# Side-chain swaps in a minibinder for a GNAT acetyltransferase

The target is a GNAT family N-acetyltransferase from Bradyrhizobium.

Target sequence: MAARSREQEKPLTWFEARLAASDVFGAFMAEELVGVAGFHRQDGAKTEHKALLWGMYVRPNARKSGAARRLVDAVVVHATGQVEQLQLAVVSENAAAIRLYTAARFVEYGREVKALKHADRYYDEILMALFLNDSGQ

Starting binder: MKASSVEEALRIYLEPLKELAEKYKKKGKKLKGKKEGDISYKELFSILEESIDIFPELIMLYSQFRRFFER

Here is the predicted structure of the unmutated complex.
């Protein structure tokens, strides 16, 4: 209850504009949607060189199909040439997701200790980034 | 591919909630009585928060959504 207040303080139109400014990718097996991931470029003048990979989810029956990796790759392709960094946060207990992002060459740059609190339990988040324009160095 | 509207984006993100609710029917609450096309992002986020009480694994998805809505 207490940890949710900031999202509820913004007007509905703010949320609609933000989602409309974002790109959402779907993974299909045949014609069935089995996974999703979002891309959102940061909107500040000093932060627009960065984007967020968010909302990553693949149905359990498609996890071994390569759908999750295809979604990450699609977001990375989309981000290339638009931003210099693609960032994400992942709950530290989500080992499968951390392995996925590590295999896609994301690197950990931080850990937010006690990032989430729910039902008197705390969850850390691992902060990861993919650097898209550093290869020339 | 890319979603072409806010309505399509919301529909995509409702699929994980529906899938998990079906998987855990004996624990689950019904989604509140809105159709996919009528649901706002604020309502989606609220549904995720409520759903964590029933389906604790949704904290993983909530984590990804909260960063989107915070920035």
């Amino acid at each position: 209850m207490a940890a949710r207040s900031r999202e509820q303080e913004k007007p509905l139109t703010w949320f609609e504009a933000r989602l409309a400014a974002s790109d959402v990718f779907g993974a299909f097996m045949a014609e069935e949607l089995v996974g999703v991931a979002g891309f959102h470029r940061q909107d500040g003048a000093k932060t627009e060189h960065k984007a967020l990979l968010w909302g990553m989810y693949v149905r359990p029956n498609a996890r071994k199909s390569g759908a999750a990796r295809r979604l990450v790759d699609a977001v990375v392709v989309h981000a290339t040439g638009q931003v210099e960094q693609l960032q994400l946060a992942v709950v530290s207990e989500n080992a499968a997701a951390i392995r996925l992002y590590t295999a896609a060459r994301f690197v950990e740059y931080g850990r937010e200790v006690k990032a989430l609190k729910h039902a008197d339990r705390y969850y850390d988040e691992i902060l990861m980034a993919l650097f898209l324009n550093d290869s020339g160095q | 591919m890319k979603a072409s509207s806010v309505e399509e984006a919301l529909r995509i993100y409702l699929e994980p909630l529906k899938e998990l609710a079906e998987k855990y029917k004996k624990k689950g609450k019904k989604l509140k009585g809105k159709k996919e096309g009528d649901i706002s992002y604020k309502e989606l986020f609220s549904i995720l928060e409520e759903s964590i009480d029933i389906f604790p694994e949704l904290i993983m998805l909530y984590s990804q959504f909260r960063r989107f809505f915070e920035r």

All structures and binding outcomes here were predicted computationally, and none was measured.

## Helix 4 and its polar contacts

Trial 1 swapped the binder's Ser63 to Ile and Arg67 to Leu. Ser63 had hydrogen-bonded to target Glu125, and Arg67 had salt-bridged target Glu112 and Glu125. Introducing the pair lowered predicted affinity. No reliable pose emerged, perhaps because hydrocarbon side chains cannot satisfy those carboxylates.

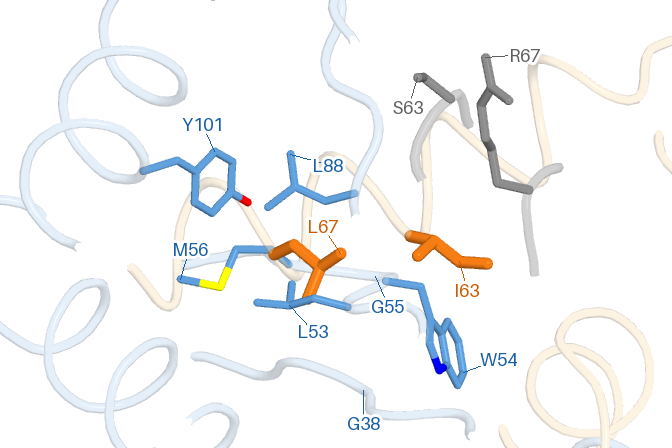
Arg67 to Leu and Ser63 to Ile, overlaid on the earlier pose, with old side chains gray, new ones orange and target residues, including Trp54 and Tyr101, blue. These views use one predicted model apiece and draw its polar contacts as dashes; some don't hold up in repeat predictions, and the text doesn't count them.

Trial 2 combined Ser63 to Ile, Gln64 to Asn and Arg71 to Lys. Gln64 had hydrogen-bonded to the backbone of target Met56, while Arg71 only grazed the target. The variant's predicted engagement faded. Its placement was uncertain, but Ile cannot replace the serine's hydrogen bond, and the shorter Asn may not have reached the target's backbone.

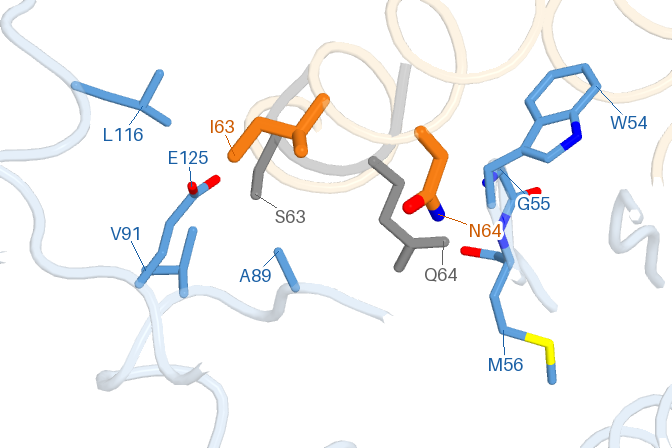
Gln64 to Asn and Ser63 to Ile, overlaid on the earlier pose near target Met56 and Glu125.

Trial 3 tried Tyr41 to Phe, Ile59 to Thr and Gln64 to Phe. Tyr41 had rested on target Phe15 and Leu19, Ile59 on target Leu116 and Tyr123, and Gln64 on target Gly55. Predicted binding came out weaker than for the running best, with no dependable pose. Losing Gln64's amide or making position 59 polar could have been responsible.

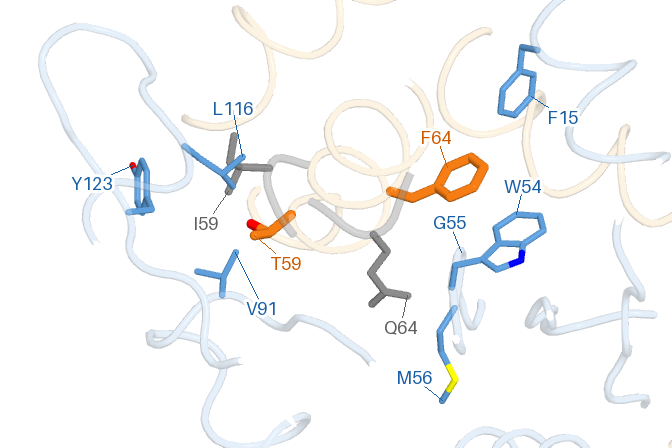
Gln64 to Phe and Ile59 to Thr near target Gly55, Met56, Leu116 and Tyr123.

## Hydrophobic contacts of helices 1 and 4

Trial 4 made Ile12 to His, Ser46 to Asp and Phe69 to Trp. Ile12 had sat against target Val24, Leu33 and Val36, Phe69 had touched target Phe15, and Ser46 had no lasting partner. The variant was predicted to be less able to bind. It could not be placed confidently, though a polar histidine seemed a poor match for that aliphatic patch.

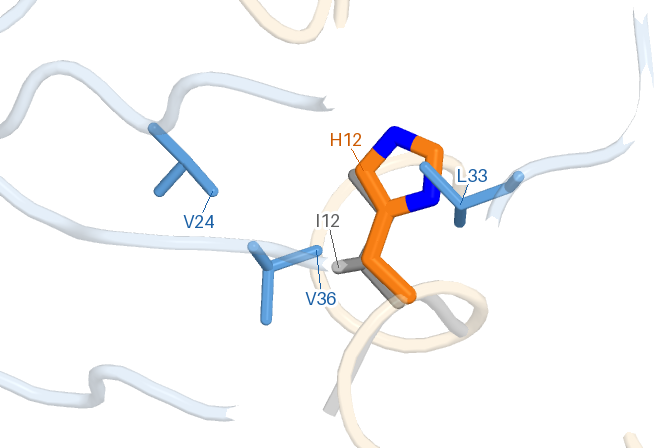
Ile12 to His beside target Val24, Leu33 and Val36.

Trial 5 swapped Leu61 to Gln and Phe69 to Leu, residues that had leaned on target Tyr57 and Phe15, respectively. The thing to know is that this pair weakened the modelled interaction. The pose was unresolved, but both target rings plausibly lost hydrophobic cover.

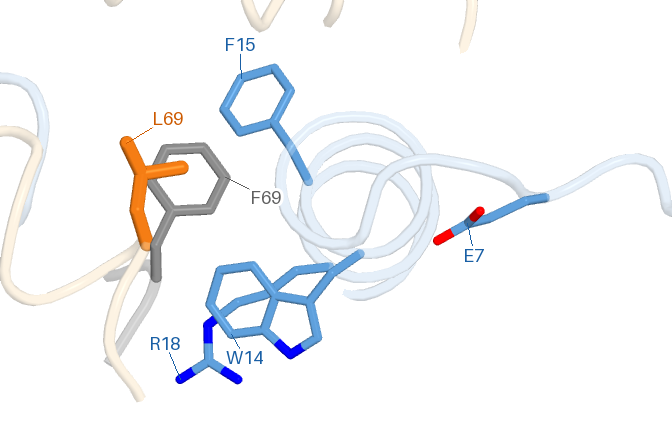
Phe69 to Leu near target Trp14, Phe15 and Arg18.

## The N-terminal loop and helical bundle

Trial 6 brought Ala3 to Arg, Ser4 to Ile and Ile52 to Met. Ala3 had shared a backbone hydrogen bond with target Val24, Ser4 had no consistent contact, and Ile52 had touched target His118. With these swaps, the binder was predicted to grip better, and this became the running best.

Arg3 took over Lys2's salt bridge to target Asp23. Ile4 inherited the backbone bond and nestled against target Val24, Phe25, Gly26, Phe28 and Leu33, while Met52 stayed on target His118. The loop apparently slid by one residue, keeping its charge pairing and adding a hydrophobic anchor.

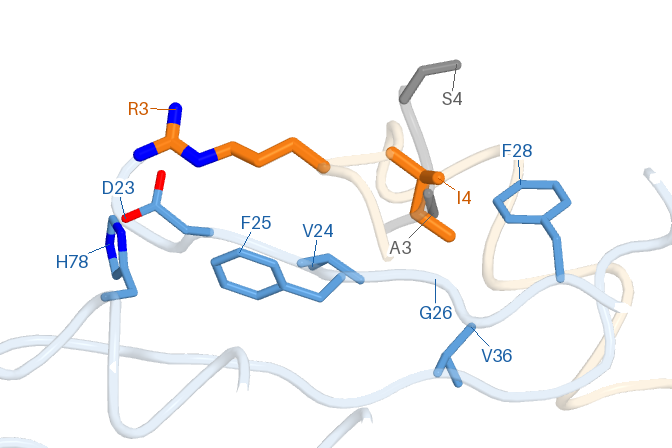
Ser4 to Ile and Ala3 to Arg near target Asp23, Val24 and Phe28, with the old binder overlaid on the new pose.

Trial 7 tested Ala9 to Met, Ser46 to Ala and Ile59 to Leu. Ala9 had touched target Val36, Ile59 had met target Leu116 and Tyr123, and Ser46 still lacked a partner. Introducing them lowered predicted affinity. Leu59 kept the same neighbors and Met9 added target Val24, Trp54 and Gly55, but the binder's Lys42 and Gln64 lost hydrogen bonds to the target's backbone. The bulkier methionine may have nudged the helices out of position.

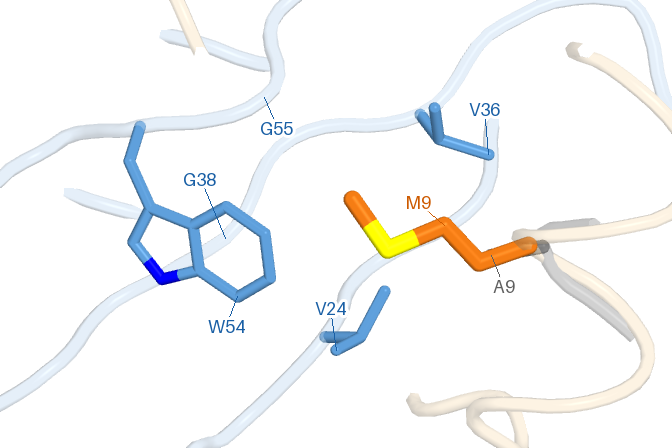
Ala9 to Met near target Val24, Val36 and Trp54.

Trial 8 combined Arg3 to Ser, Glu15 to Lys and Glu49 to Met. Arg3 had paired with target Asp23 and Glu15 with target Arg59, while Glu49 brushed target His118. Modelled engagement faded. Both salt bridges disappeared and Met49 found no partner, so poorer charge matching was the likely cause.

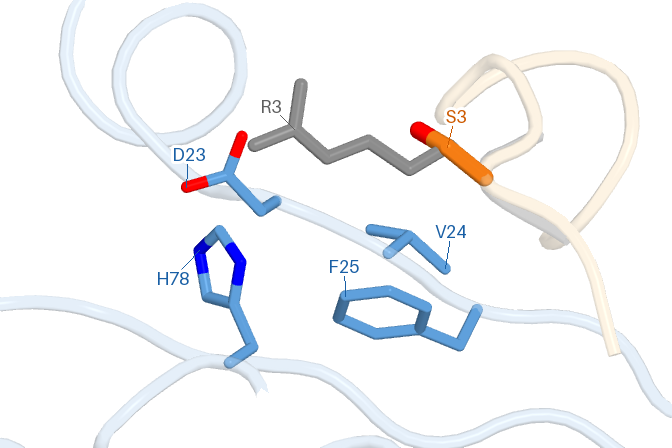
Arg3 to Ser near target Asp23 and Phe25.

Trial 9 changed only Tyr24 to Asp, in a binder loop with no stable target contact. Predicted binding came out stronger than for the running best, and the swap was kept. Asp24 made no contact either, while the binder's Gln64 traded a hydrogen bond to target Ala89 for packing against target Met56. The contacts did not explain the gain.

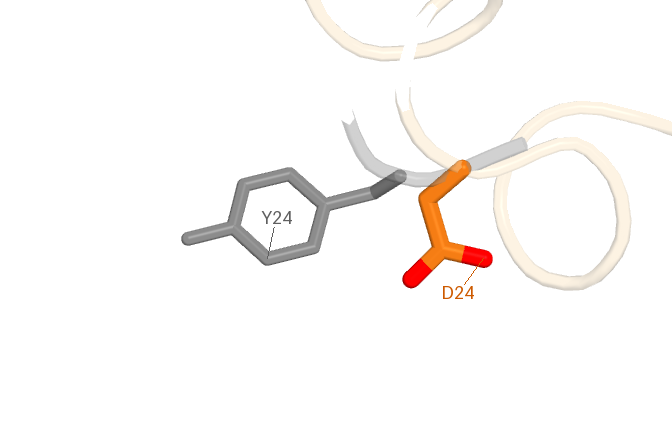
Tyr24 to Asp, with no target residue close enough to draw.

Trial 10 made Arg3 to Ala, Ile4 to Ser and Asp53 to Glu. Arg3 and Ile4 had held the target strand around Asp23 and Val24, and Asp53 had lain against target His118. The variant was predicted to be far less able to bind. Ala3 regained its backbone bond, but Ser4 and Glu53 only skimmed the surface. Losing both the salt bridge and the hydrophobic anchor probably loosened the loop.

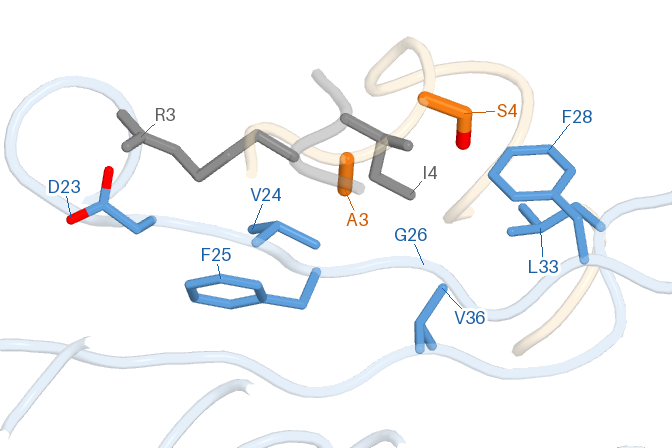
Ile4 to Ser and Arg3 to Ala near target Asp23, Val24, Phe28 and Leu33.

Trial 11 tried Ile4 to Ser, Ile12 to Leu and Tyr13 to Phe. Both isoleucines had contacted target Leu33 and its neighbors, and Tyr13 had hydrogen-bonded to the backbone of target Gly55. Together the swaps greatly weakened the predicted interaction. No trustworthy pose resulted. Removing Ile4 was again a suspect, as was deleting the tyrosine hydroxyl.

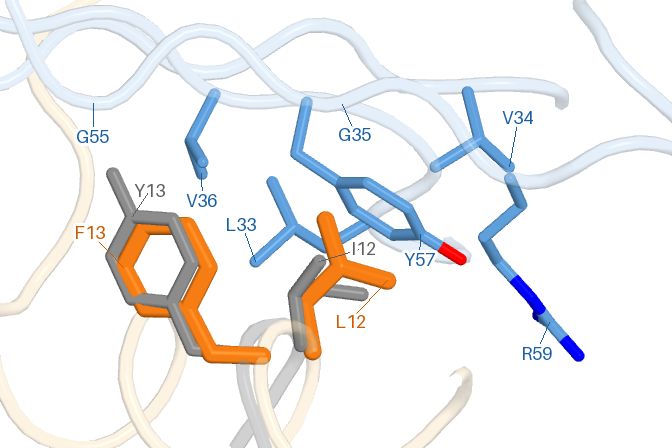
Ile12 to Leu and Tyr13 to Phe near target Leu33, Val36, Gly55 and Tyr57.

## The aromatic face of helices 3 and 4

Trial 12 swapped Lys2 to Tyr, Tyr41 to Leu and Phe68 to Ser. Lys2 had touched target Phe28, Tyr41 had met target Leu19, and Phe68 had sat among target Arg18, Leu19, His40, Leu52 and Trp54. This binder was predicted to grip far worse. Its position was ambiguous, but serine would presumably leave Phe68's pocket largely empty.

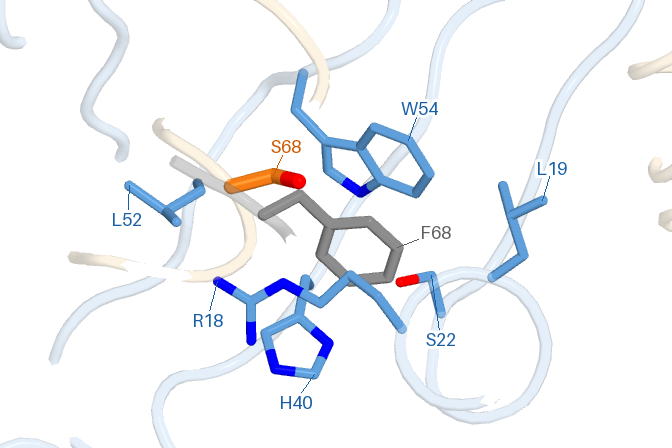
Phe68 to Ser among target Arg18, Leu19, His40 and Trp54.

Trial 13 combined Arg3 to Ile, Phe65 to Ile and Phe68 to Asp. The old residues had, respectively, paired with target Asp23, rested on target Trp54 and filled that same pocket. Introducing these swaps sharply lowered predicted affinity. Ile3 lost the salt bridge, and Ile65 touched target Phe15 and Trp54. Asp68 gained a salt bridge to target Arg18 but left the rest of the pocket, suggesting that charge could not replace the ring.

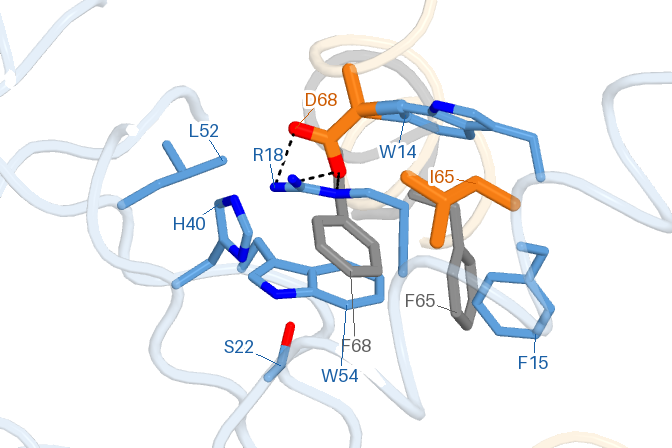
Phe68 to Asp and Phe65 to Ile near target Phe15, Arg18 and Trp54.

Trial 14 brought Arg3 to Lys, Tyr41 to Phe and Arg71 to Gln. Arg3 had bridged to target Asp23, Tyr41 had touched target Leu19, and Arg71 had no steady partner. Predicted engagement intensified, and all three were carried forward. Lys3 preserved the salt bridge, Phe41 also reached target Trp54, and Gln71 brushed target Lys10, Trp14 and Arg18. Better packing or less charge repulsion may have helped, and Phe41 now seemed an unlikely culprit in trial 3.

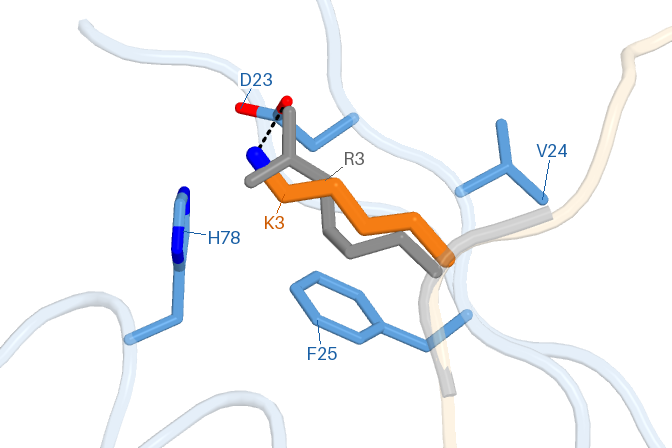
Arg3 to Lys near target Asp23 and Phe25.

Trial 15 tested Phe45 to Tyr and Ile59 to Leu. Phe45 had made no persistent contact, and Ile59 had lain on target Leu116 and Tyr123. Modelled binding came out stronger, making this the running best. Tyr45 reached target Phe15, Leu59 shifted from target Leu116 to Val91, and the binder's Met52 covered target Leu116 and Tyr123. This repacking may have improved the fit, although Leu59 had also appeared in trial 7's decline and could not be credited alone.

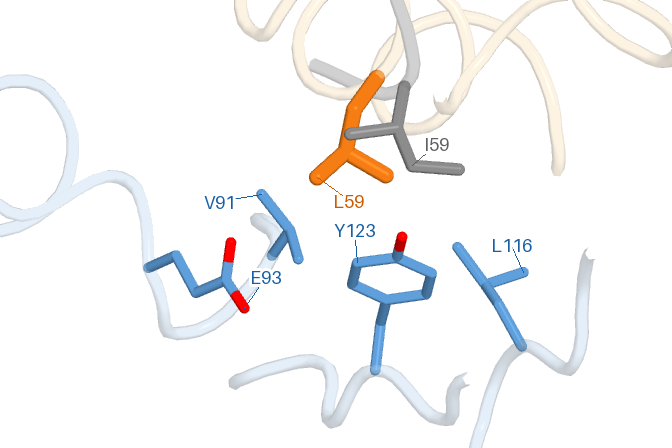
Ile59 to Leu near target Val91, Leu116 and Tyr123.

Trial 16 made the single swap Phe65 to Ile, replacing a ring that had rested on target Trp54 and Gly55. The variant was predicted to be less able to bind. Ile65 merely grazed target Gly55, so the branched side chain probably covered this surface less well.

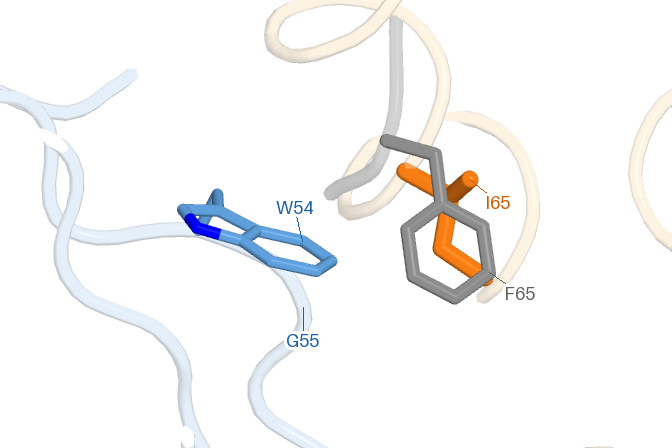
Phe65 to Ile beside target Trp54 and Gly55.

## The complete interface

The overall best came from trial 15, with a confidently modelled interface and far better predicted binding than the start. It carried Lys3, Ile4, Asp24, Phe41, Tyr45, Met52, Leu59 and Gln71.

Final binder: MKKISVEEALRIYLEPLKELAEKDKKKGKKLKGKKEGDISFKELYSILEESMDIFPELLMLYSQFRRFFEQ

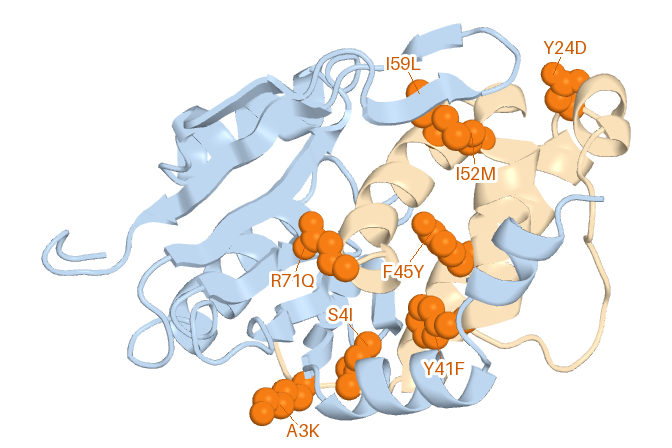
The final complex, with the target pale blue, the binder pale orange and side chains that differ from the start shown as orange spheres.

## What this target wants from a binder

The predictions favored an N-terminal loop paired with the target's strand, with Lys or Arg at binder position 3 facing target Asp23 and Ile at position 4 against target Val24, Phe28 and Leu33. In helix 1, they favored keeping a small Ala9, a hydrophobic Ile12, Tyr13 with its hydroxyl, and Glu15 opposite target Arg59.

Around target Phe15, Leu19 and Trp54, the preferred designs carried aromatic rings at binder positions 41, 45, 65, 68 and 69. Hydrophobic residues at binder positions 52 and 59 suited target Leu116 and Tyr123. The binder's Gln64 bonded to the target's backbone, while its Ser63, Arg66 and Arg67 satisfied target Glu125, with both arginines also reaching target Glu112.

The predictions argued against removing those charge partners, putting hydrocarbons opposite the glutamates, or replacing Ile4 or Phe68 with small polar residues. Only Asp24 and Phe65 to Ile were tested alone, so the other preferences remained inferences from combined swaps and modelled contacts.